Engineer: The target is the divalent-cation tolerance protein CutA from Pseudomonadota: MRRVTTLLVLTNLPDQAAARSLAEQLVAARLAACVNILAPCRSVYRWQGEVETADEVPLLIKTSSERFAELAAAIRASHPYELPEVVALEIAAGLPEYLAWVTAETAPSA

The starting binder is a nanobody, numbered sequentially along its chain: QVQLVESGGGSVQPGESLRLSCQASGRSFSDLTMAWYRQAPGKQRELVARIYKNGGTAYGDSAWGRFTISRDNTRNTVYLQMTSLNVEDTAVYYCNGAIYNGFTGKVLEEYWGRGTQVTVSS

Co-folded model of the target and the binder:
Amino acid sequence: MRRVTTLLVLTNLPDQAAARSLAEQLVAARLAACVNILAPCRSVYRWQGEVETADEVPLLIKTSSERFAELAAAIRASHPYELPEVVALEIAAGLPEYLAWVTAETAPSA
Amino acid sequence: QVQLVESGGGSVQPGESLRLSCQASGRSFSDLTMAWYRQAPGKQRELVARIYKNGGTAYGDSAWGRFTISRDNTRNTVYLQMTSLNVEDTAVYYCNGAIYNGFTGKVLEEYWGRGTQVTVSS
Repeated sequence: MRRVTTLLVLTNLPDQAAARSLAEQLVAARLAACVNILAPCRSVYRWQGEVETADEVPLLIKTSSERFAELAAAIRASHPYELPEVVALEIAAGLPEYLAWVTAETAPSA
Repeated sequence: QVQLVESGGGSVQPGESLRLSCQASGRSFSDLTMAWYRQAPGKQRELVARIYKNGGTAYGDSAWGRFTISRDNTRNTVYLQMTSLNVEDTAVYYCNGAIYNGFTGKVLEEYWGRGTQVTVSS
């Protein structure tokens, strides 16, 4: 039987309104157990040969490995960017009851 | 060039509903992110609602749970359905259209309507 793991997923939104709207959508759909809306950051990146900056609002999303494909699709369908950052890190350790809660809250519907 | 024309403003009593429309002309509407902003006297302009070209939405704090933005690409029109209106919703409502880069949401082009007045009073 394959082990279900818990993931920390990062994506960035252009402002608080977009961040709040996406975070609430993902939790309501049970694609995430919790979403942290972080303080704004300054992103530095290369675009069309030039170094540019933008202010963004990061989201930290707690979910299960079983739901990642659906989570990523939901983010892309509602994200204002054509190529949104959606990256996952496996949670190596955590309080067992907390990780179990993440898995329970994101269990697929029957 | 894009021209944006708002309509549907007016006077209503608290608790009533009102629907605003904004018709776009000039550039392809389906390429625009559309939004409604509002500005009450003596206050800064604030986001009410935004709808992206992919249909995703975002709402400002004042609109949460009460207002719905939608778009009809065949009519080049964006709508704002406002419900449970209160006196604090009295403002000039502005239609906004924008083109963003596809990478970080940096605004490349931005257009504003002239605004429509919404007044909520008993």

Analyst: All structures and outcomes here are computed by a model rather than measured, so real binding may differ.

Engineer: The first trial is Lys53Arg in the binder's CDR2, where the lysine forms a salt bridge with the target's Glu82. Would the model prefer this variant over the starting design?

Analyst: No, neither is predicted to bind better. Arginine keeps the salt bridge, and the binder's Asn54 adds a hydrogen bond to the backbone of the target's Arg76. Either positive side chain seems to serve, and the starting design remains the running best.

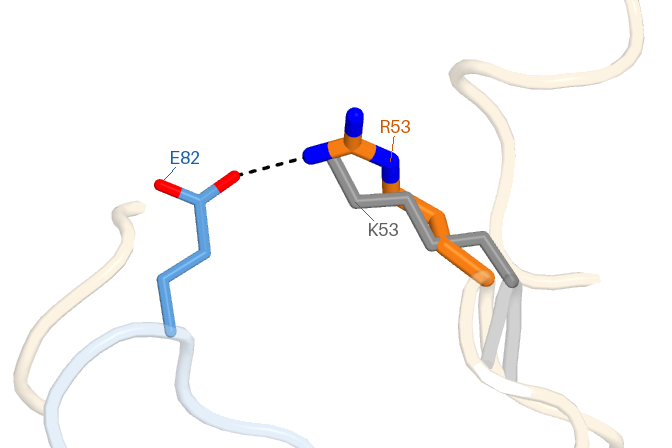
Lys53Arg beside the target's Glu82, with the old side chain gray, the new one orange and target residues blue. Only one of the repeated predictions is pictured each time, with dashes for its possible hydrogen bonds; some don't hold up in repeat predictions, and the text doesn't count them.

Engineer: Next is Thr104Val in CDR3. The threonine packs against and hydrogen-bonds to the target's Tyr45, while its backbone bonds to the target's Tyr81. Is the variant predicted to bind more tightly?

Analyst: No, predicted binding is weaker, and the model finds no reliable placement for the binder. Valine has threonine's shape without its hydroxyl, so it may give up a polar contact and offer nothing in return. Threonine stays.

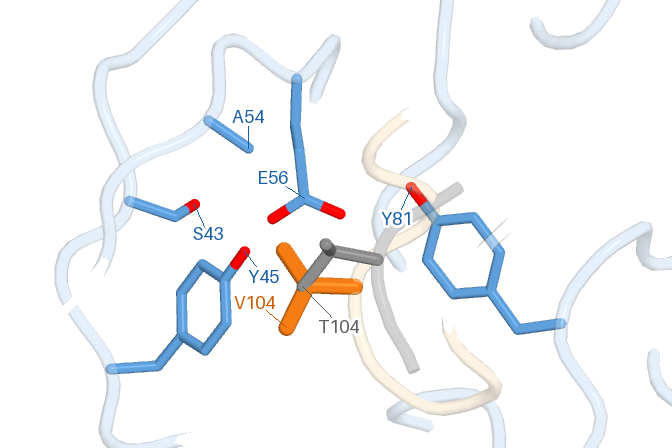
Thr104Val with the target's Tyr45, Ala54 and Tyr81.

Engineer: In CDR2, Tyr59 makes a backbone hydrogen bond to the target's Ser21. Does Tyr59Ile lose or gain predicted affinity?

Analyst: It gains predicted affinity and becomes the running best. Isoleucine makes the same backbone bond, so the contacts don't explain the gain. Perhaps a branched side chain, which favors an extended backbone, helps hold this segment against the target's helix.

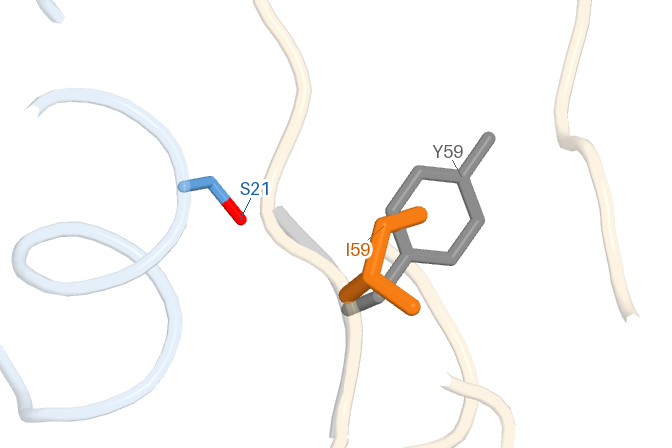
Tyr59Ile next to the target's Ser21.

Engineer: The binder's nearby Thr57 only grazes the same serine. Would Thr57Asn be preferred over the running best?

Analyst: No, the two are expected to bind about equally. Asparagine also just brushes the target's Ser21, suggesting that neither small polar residue contributes much. The change is not kept.

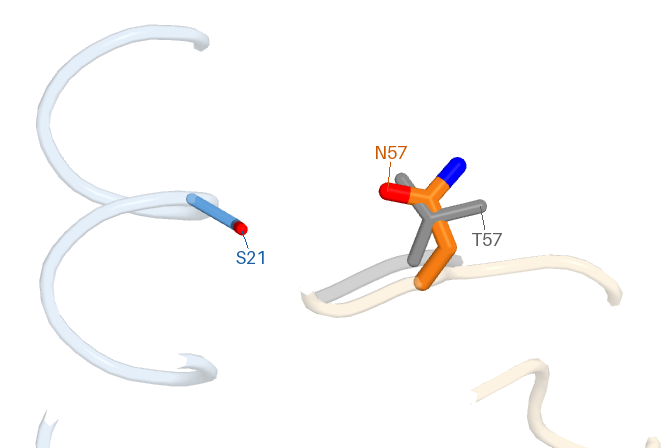
Thr57Asn near the target's Ser21.

Engineer: Now Arg50Tyr comes together with Gly102Val. Arg50 in CDR2 forms a salt bridge with the target's Asp15, and Gly102 in CDR3 bonds backbone to backbone with the target's Glu82 and Leu83. Does the model expect tighter binding?

Analyst: No, it expects weaker binding, so both are dropped. Tyr50 packs against Asp15 and hydrogen-bonds to it, while Val102 keeps the backbone bonds and touches the target's Trp47. Other contacts shift: the binder's Tyr52 and Tyr100 gain packing, while its Ala58 and Trp64 lose some on the target's helix. Giving up the charge pair is a plausible cost, but the two changes can't be separated.

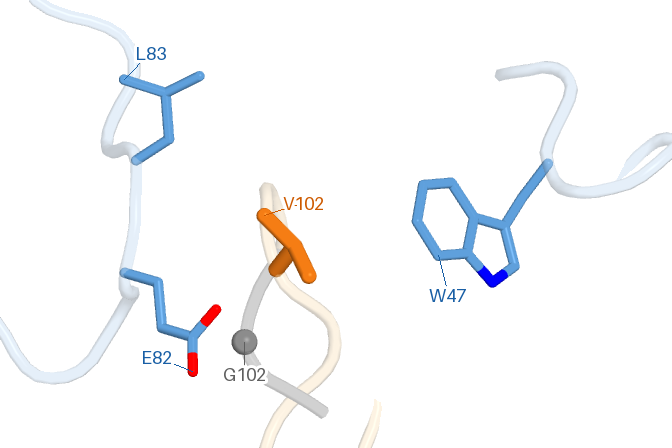
Gly102Val with the target's Trp47, Glu82 and Leu83.

Engineer: Take Gly102Ala alone, at that same glycine bonded to the target's Glu82 and Leu83. Is affinity predicted to fall or rise?

Analyst: Neither, in the prediction. Alanine keeps the backbone bond to Glu82 and packs against that residue, but loses the bond to Leu83. The trade may roughly cancel, and glycine stays.

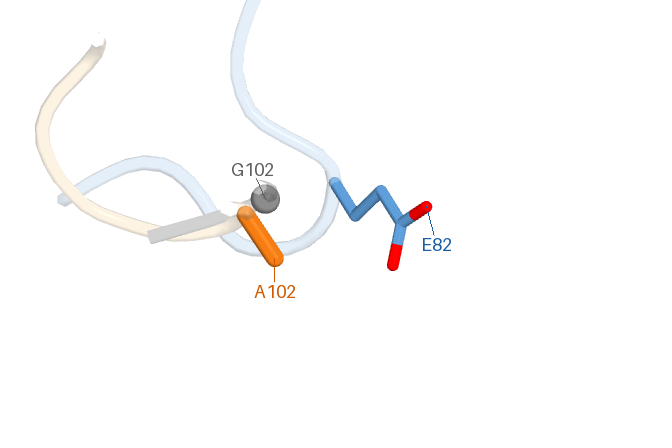
Gly102Ala beside the target's Glu82.

Engineer: Ala58 in CDR2 rests against Ala17 and Ala18 on a target helix. Would the model favor Ala58Val?

Analyst: No, the running best is predicted to bind far better, and the variant has no dependable bound arrangement. A methyl group facing two alanines lets the chains approach closely, and valine's extra branches probably don't fit.

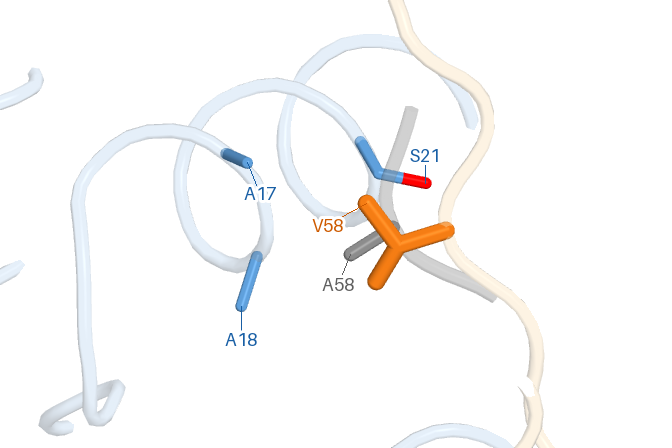
Ala58Val facing the target's Ala17, Ala18 and Ser21.

Engineer: Phe103 in CDR3 lies against the target's Tyr45 and Trp47. Is Phe103Arg expected to bind more tightly?

Analyst: Yes, it binds more tightly in the prediction and becomes the running best. Arginine packs against the same two rings. Its long chain and flat, charged tip can lie along aromatic faces, and the charge may suit a region with several glutamates. That is an inference, since no new salt bridge appears.

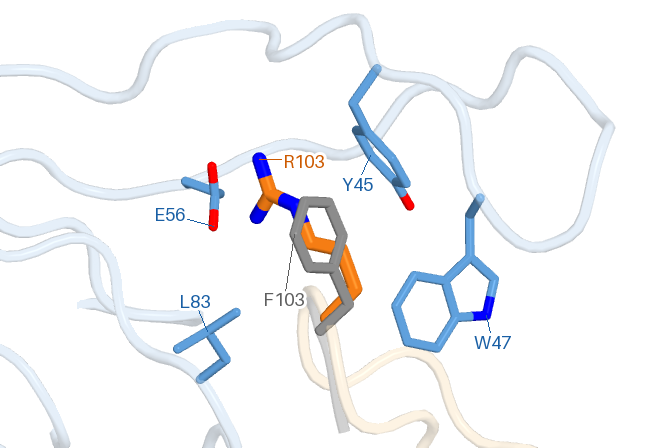
Phe103Arg with the target's Tyr45, Trp47, Glu56 and Leu83.

Engineer: Gly56 in CDR2 makes only glancing contact with the target's Ala77 and Ser78. Does Gly56Val lose or gain affinity in the model?

Analyst: It loses a great deal of predicted affinity and is dropped. Valine packs against Ser78, but the binder's Asn54 loses its hydrogen bond to the backbone of Ala77. The bulk may push the loop off the end of this helix, or the turn may need glycine's flexibility.

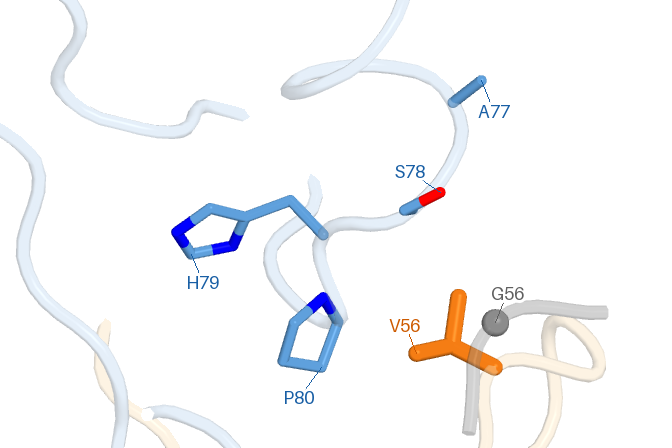
Gly56Val with the target's Ala77, Ser78, His79 and Pro80.

Engineer: Tyr52, also in CDR2, packs against the target's Pro80. Would Tyr52Trp be preferred?

Analyst: No, the running best is expected to bind better. Tryptophan keeps Pro80 and also reaches the target's Pro14, so the contacts alone don't account for the loss. Aromatic rings generally pair well with proline, but the larger one may sit less comfortably here.

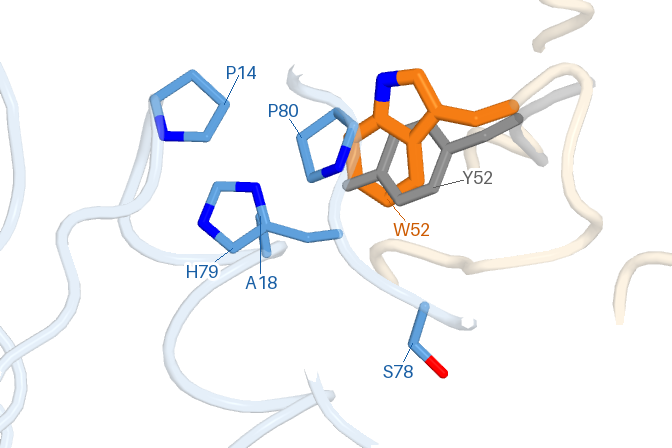
Tyr52Trp among the target's Pro14, Ser78, His79 and Pro80.

Engineer: The next trial pairs Thr57Lys with Ala58Asn. The threonine skims the target's Ser21, and the alanine sits on its Ala17 and Ala18. Is predicted binding tighter?

Analyst: No, it is far weaker in the model, which can't place the binder with confidence. Neither change is kept. Crowding at position 58 would fit the valine result, though the lysine could also contribute.

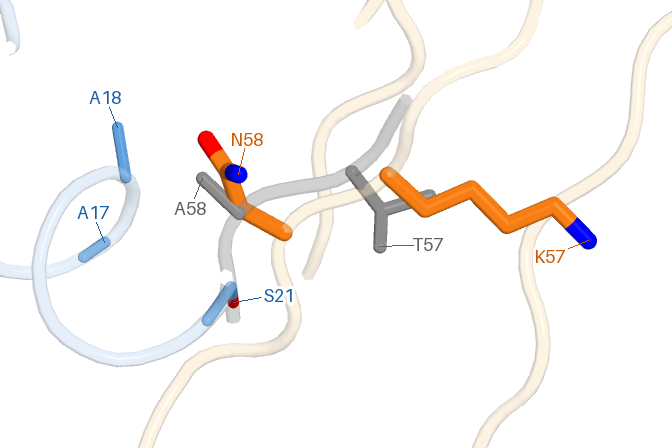
Ala58Asn and Thr57Lys opposite the target's Ala17, Ala18 and Ser21.

Engineer: What about Ala58Thr by itself, facing those two target alanines? Is there a predicted loss or gain?

Analyst: A large predicted loss, so alanine stays. Threonine touches Ala17, Ala18 and Ser21, but the binder's framework contacts shift. Its Trp64 leaves the target's Arg20 and Ser21 for Gln25, and its Asp61 comes close to the like-charged target Glu24. A slightly bigger residue seems enough to disturb the fit along the helix.

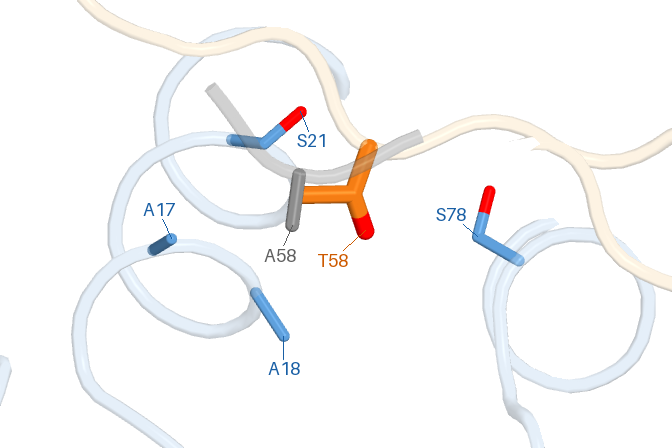
Ala58Thr with the target's Ala17, Ala18, Ser21 and Ser78.

Engineer: Now Tyr52Phe with Gly102Glu. The tyrosine rests on the target's Pro80, and the glycine has a backbone bond to its Glu82. Would the model prefer this pair?

Analyst: No, it predicts far better binding for the running best and settles on no convincing complex for the variant. A glutamate beside the target's Glu82 could be repelled, and phenylalanine lacks tyrosine's hydroxyl. This trial can't show which matters.

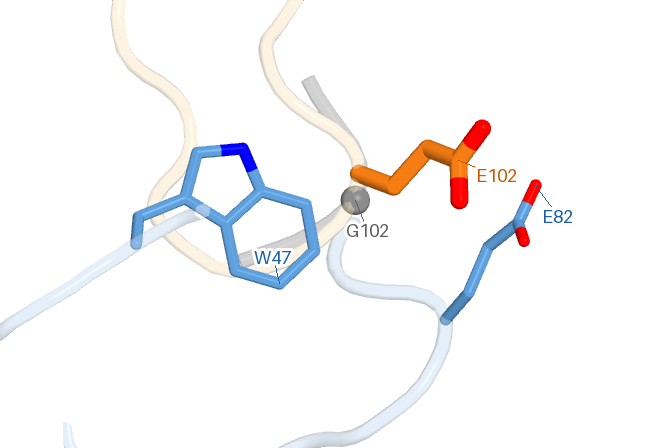
Gly102Glu near the target's Trp47 and Glu82.

Engineer: The binder's Arg103 lies across the target's Tyr45 and Trp47. Does Arg103Asn bind more tightly in the prediction?

Analyst: No, predicted binding is weaker, and arginine stays. Asparagine touches only Trp47. The binder's Thr104 also loses its hydrogen bond to the target's Tyr45 and its packing on the target's Ala54. The shorter side chain probably can't span both rings or support its neighbor.

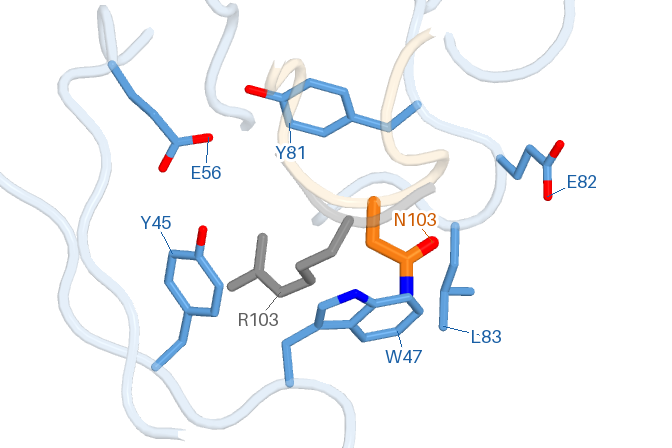
Arg103Asn with the target's Tyr45, Trp47, Tyr81 and Leu83.

Engineer: Consider Arg103Gln with Gly105Leu, both in CDR3. The arginine covers those two rings, while the glycine hardly meets the target's Tyr81. Does expected affinity go down or up?

Analyst: It is expected to stay about level, so neither is adopted. Glutamine reaches both Tyr45 and Trp47, and leucine packs against the target's Pro14 and Pro80. Reach may matter at position 103 as well as charge, although a gain from leucine could be hiding a loss from glutamine.

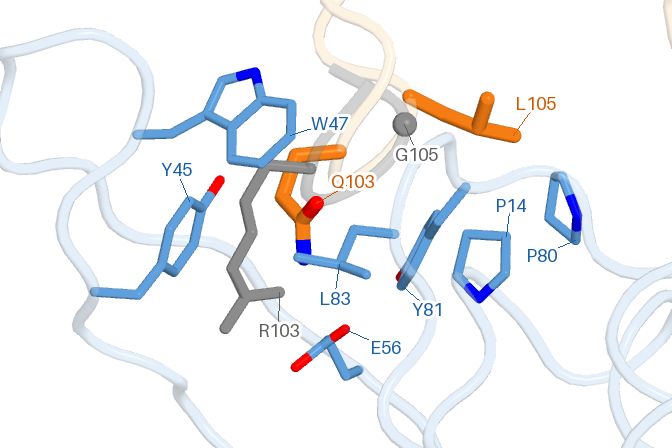
Arg103Gln and Gly105Leu with the target's Pro14, Tyr45, Trp47 and Pro80.

Engineer: Another CDR3 pair is Thr104Tyr with Lys106Arg. The threonine hydrogen-bonds to the target's Tyr45 and packs against it and Ala54, while the lysine has no lasting contact. Would this variant be preferred?

Analyst: Yes, it is predicted to bind better and becomes the running best. Tyr104 gives up the threonine's contacts to pack against the target's Tyr81, and Arg106 lightly brushes the target's Glu52. Ring-to-ring packing may offer a replacement that valine couldn't, with some help from charge attraction, but neither change can be credited alone.

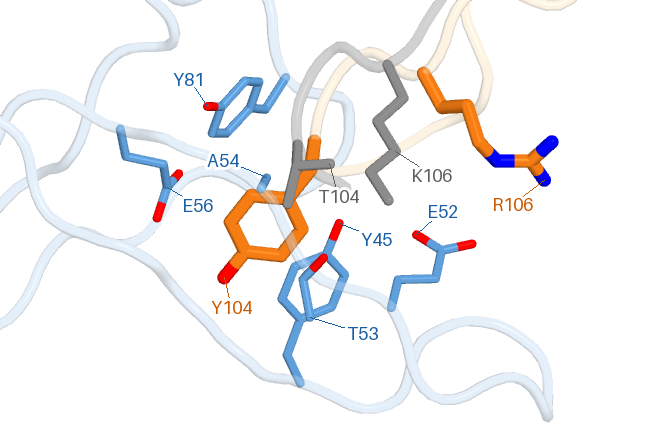
Thr104Tyr and Lys106Arg with the target's Tyr45, Glu52, Ala54 and Tyr81.

Engineer: On this updated binder, Gly56 still just skims the target's Ala77 and Ser78. Is Gly56Val predicted to bind more tightly here?

Analyst: No, predicted binding is again far weaker. Valine packs against Ser78 as before, but this time no other contact is lost. The broken Asn54 bond therefore can't be the whole explanation, and a need for glycine's small size or flexibility seems more likely.

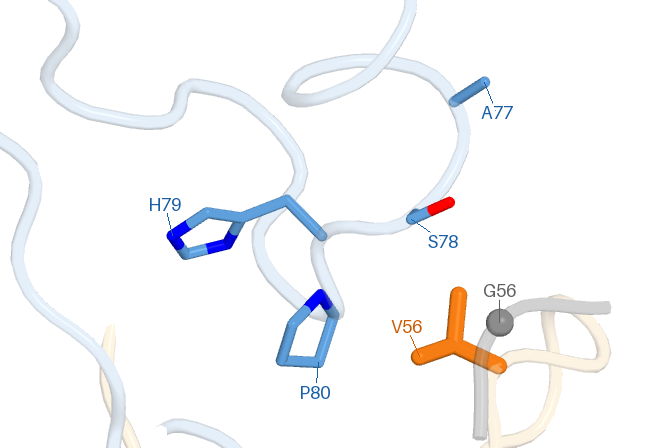
Gly56Val beside the target's Ala77, Ser78 and Pro80.

Engineer: And with the binder's Tyr52 still on the target's Pro80, does Tyr52Trp lose or gain predicted affinity on this background?

Analyst: It loses predicted affinity, so tyrosine stays. Tryptophan again touches both Pro14 and Pro80 of the target. The extra contact evidently doesn't pay for the larger ring in either setting.

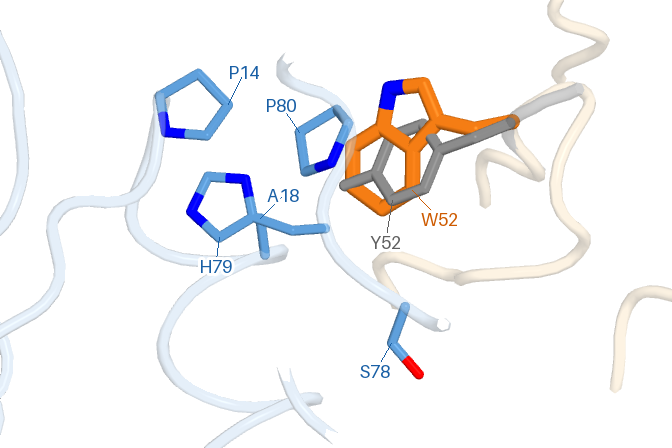
Tyr52Trp with the target's Pro14, Ala18 and Pro80.

Engineer: Which design is the best overall?

Analyst: The one carrying Tyr59Ile, Phe103Arg, Thr104Tyr and Lys106Arg. It is predicted to bind far better than the start, with moderate confidence in the modelled interface.

Its sequence is: QVQLVESGGGSVQPGESLRLSCQASGRSFSDLTMAWYRQAPGKQRELVARIYKNGGTAIGDSAWGRFTISRDNTRNTVYLQMTSLNVEDTAVYYCNGAIYNGRYGRVLEEYWGRGTQVTVSS

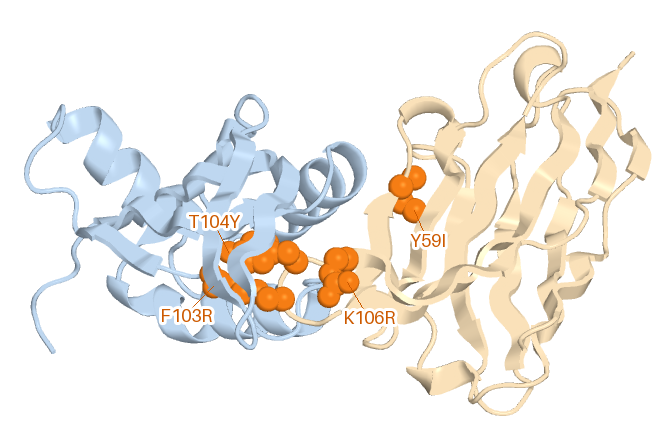
The final complex, with the target pale blue, the binder pale orange and side chains that differ from the start as orange spheres.

Engineer: What does this target want from a binder?

Analyst: Along the target's helix from Ala17 to Glu24, the predictions favor a close fit: a small Ala58 against the two alanines, Ile59 bonding through its backbone to Ser21, and the framework's Trp64 lying along Arg20, Ser21 and Glu24. The binder's Arg50 and Asp61 supply opposite charges for the target's Asp15 and Arg20.

Around the target's Ala77 to Pro80, they favor Tyr52 on the proline, Asn54 bonding to the backbone, and glycine at binder position 56. In CDR3, they favor a long side chain at 103, with arginine against the target's Trp47, and Tyr104 against the target's Tyr81, a change tested only alongside Arg106.

The predictions argue against enlarging Ala58, against valine at 56 or 104, tryptophan at 52 and a short asparagine at 103. Removing Arg50's charge or putting an acid at 102 also looks risky, though each was seen only in a pair. On this surface, added contacts often fail to improve predicted binding, especially where the extra bulk crowds CDR2.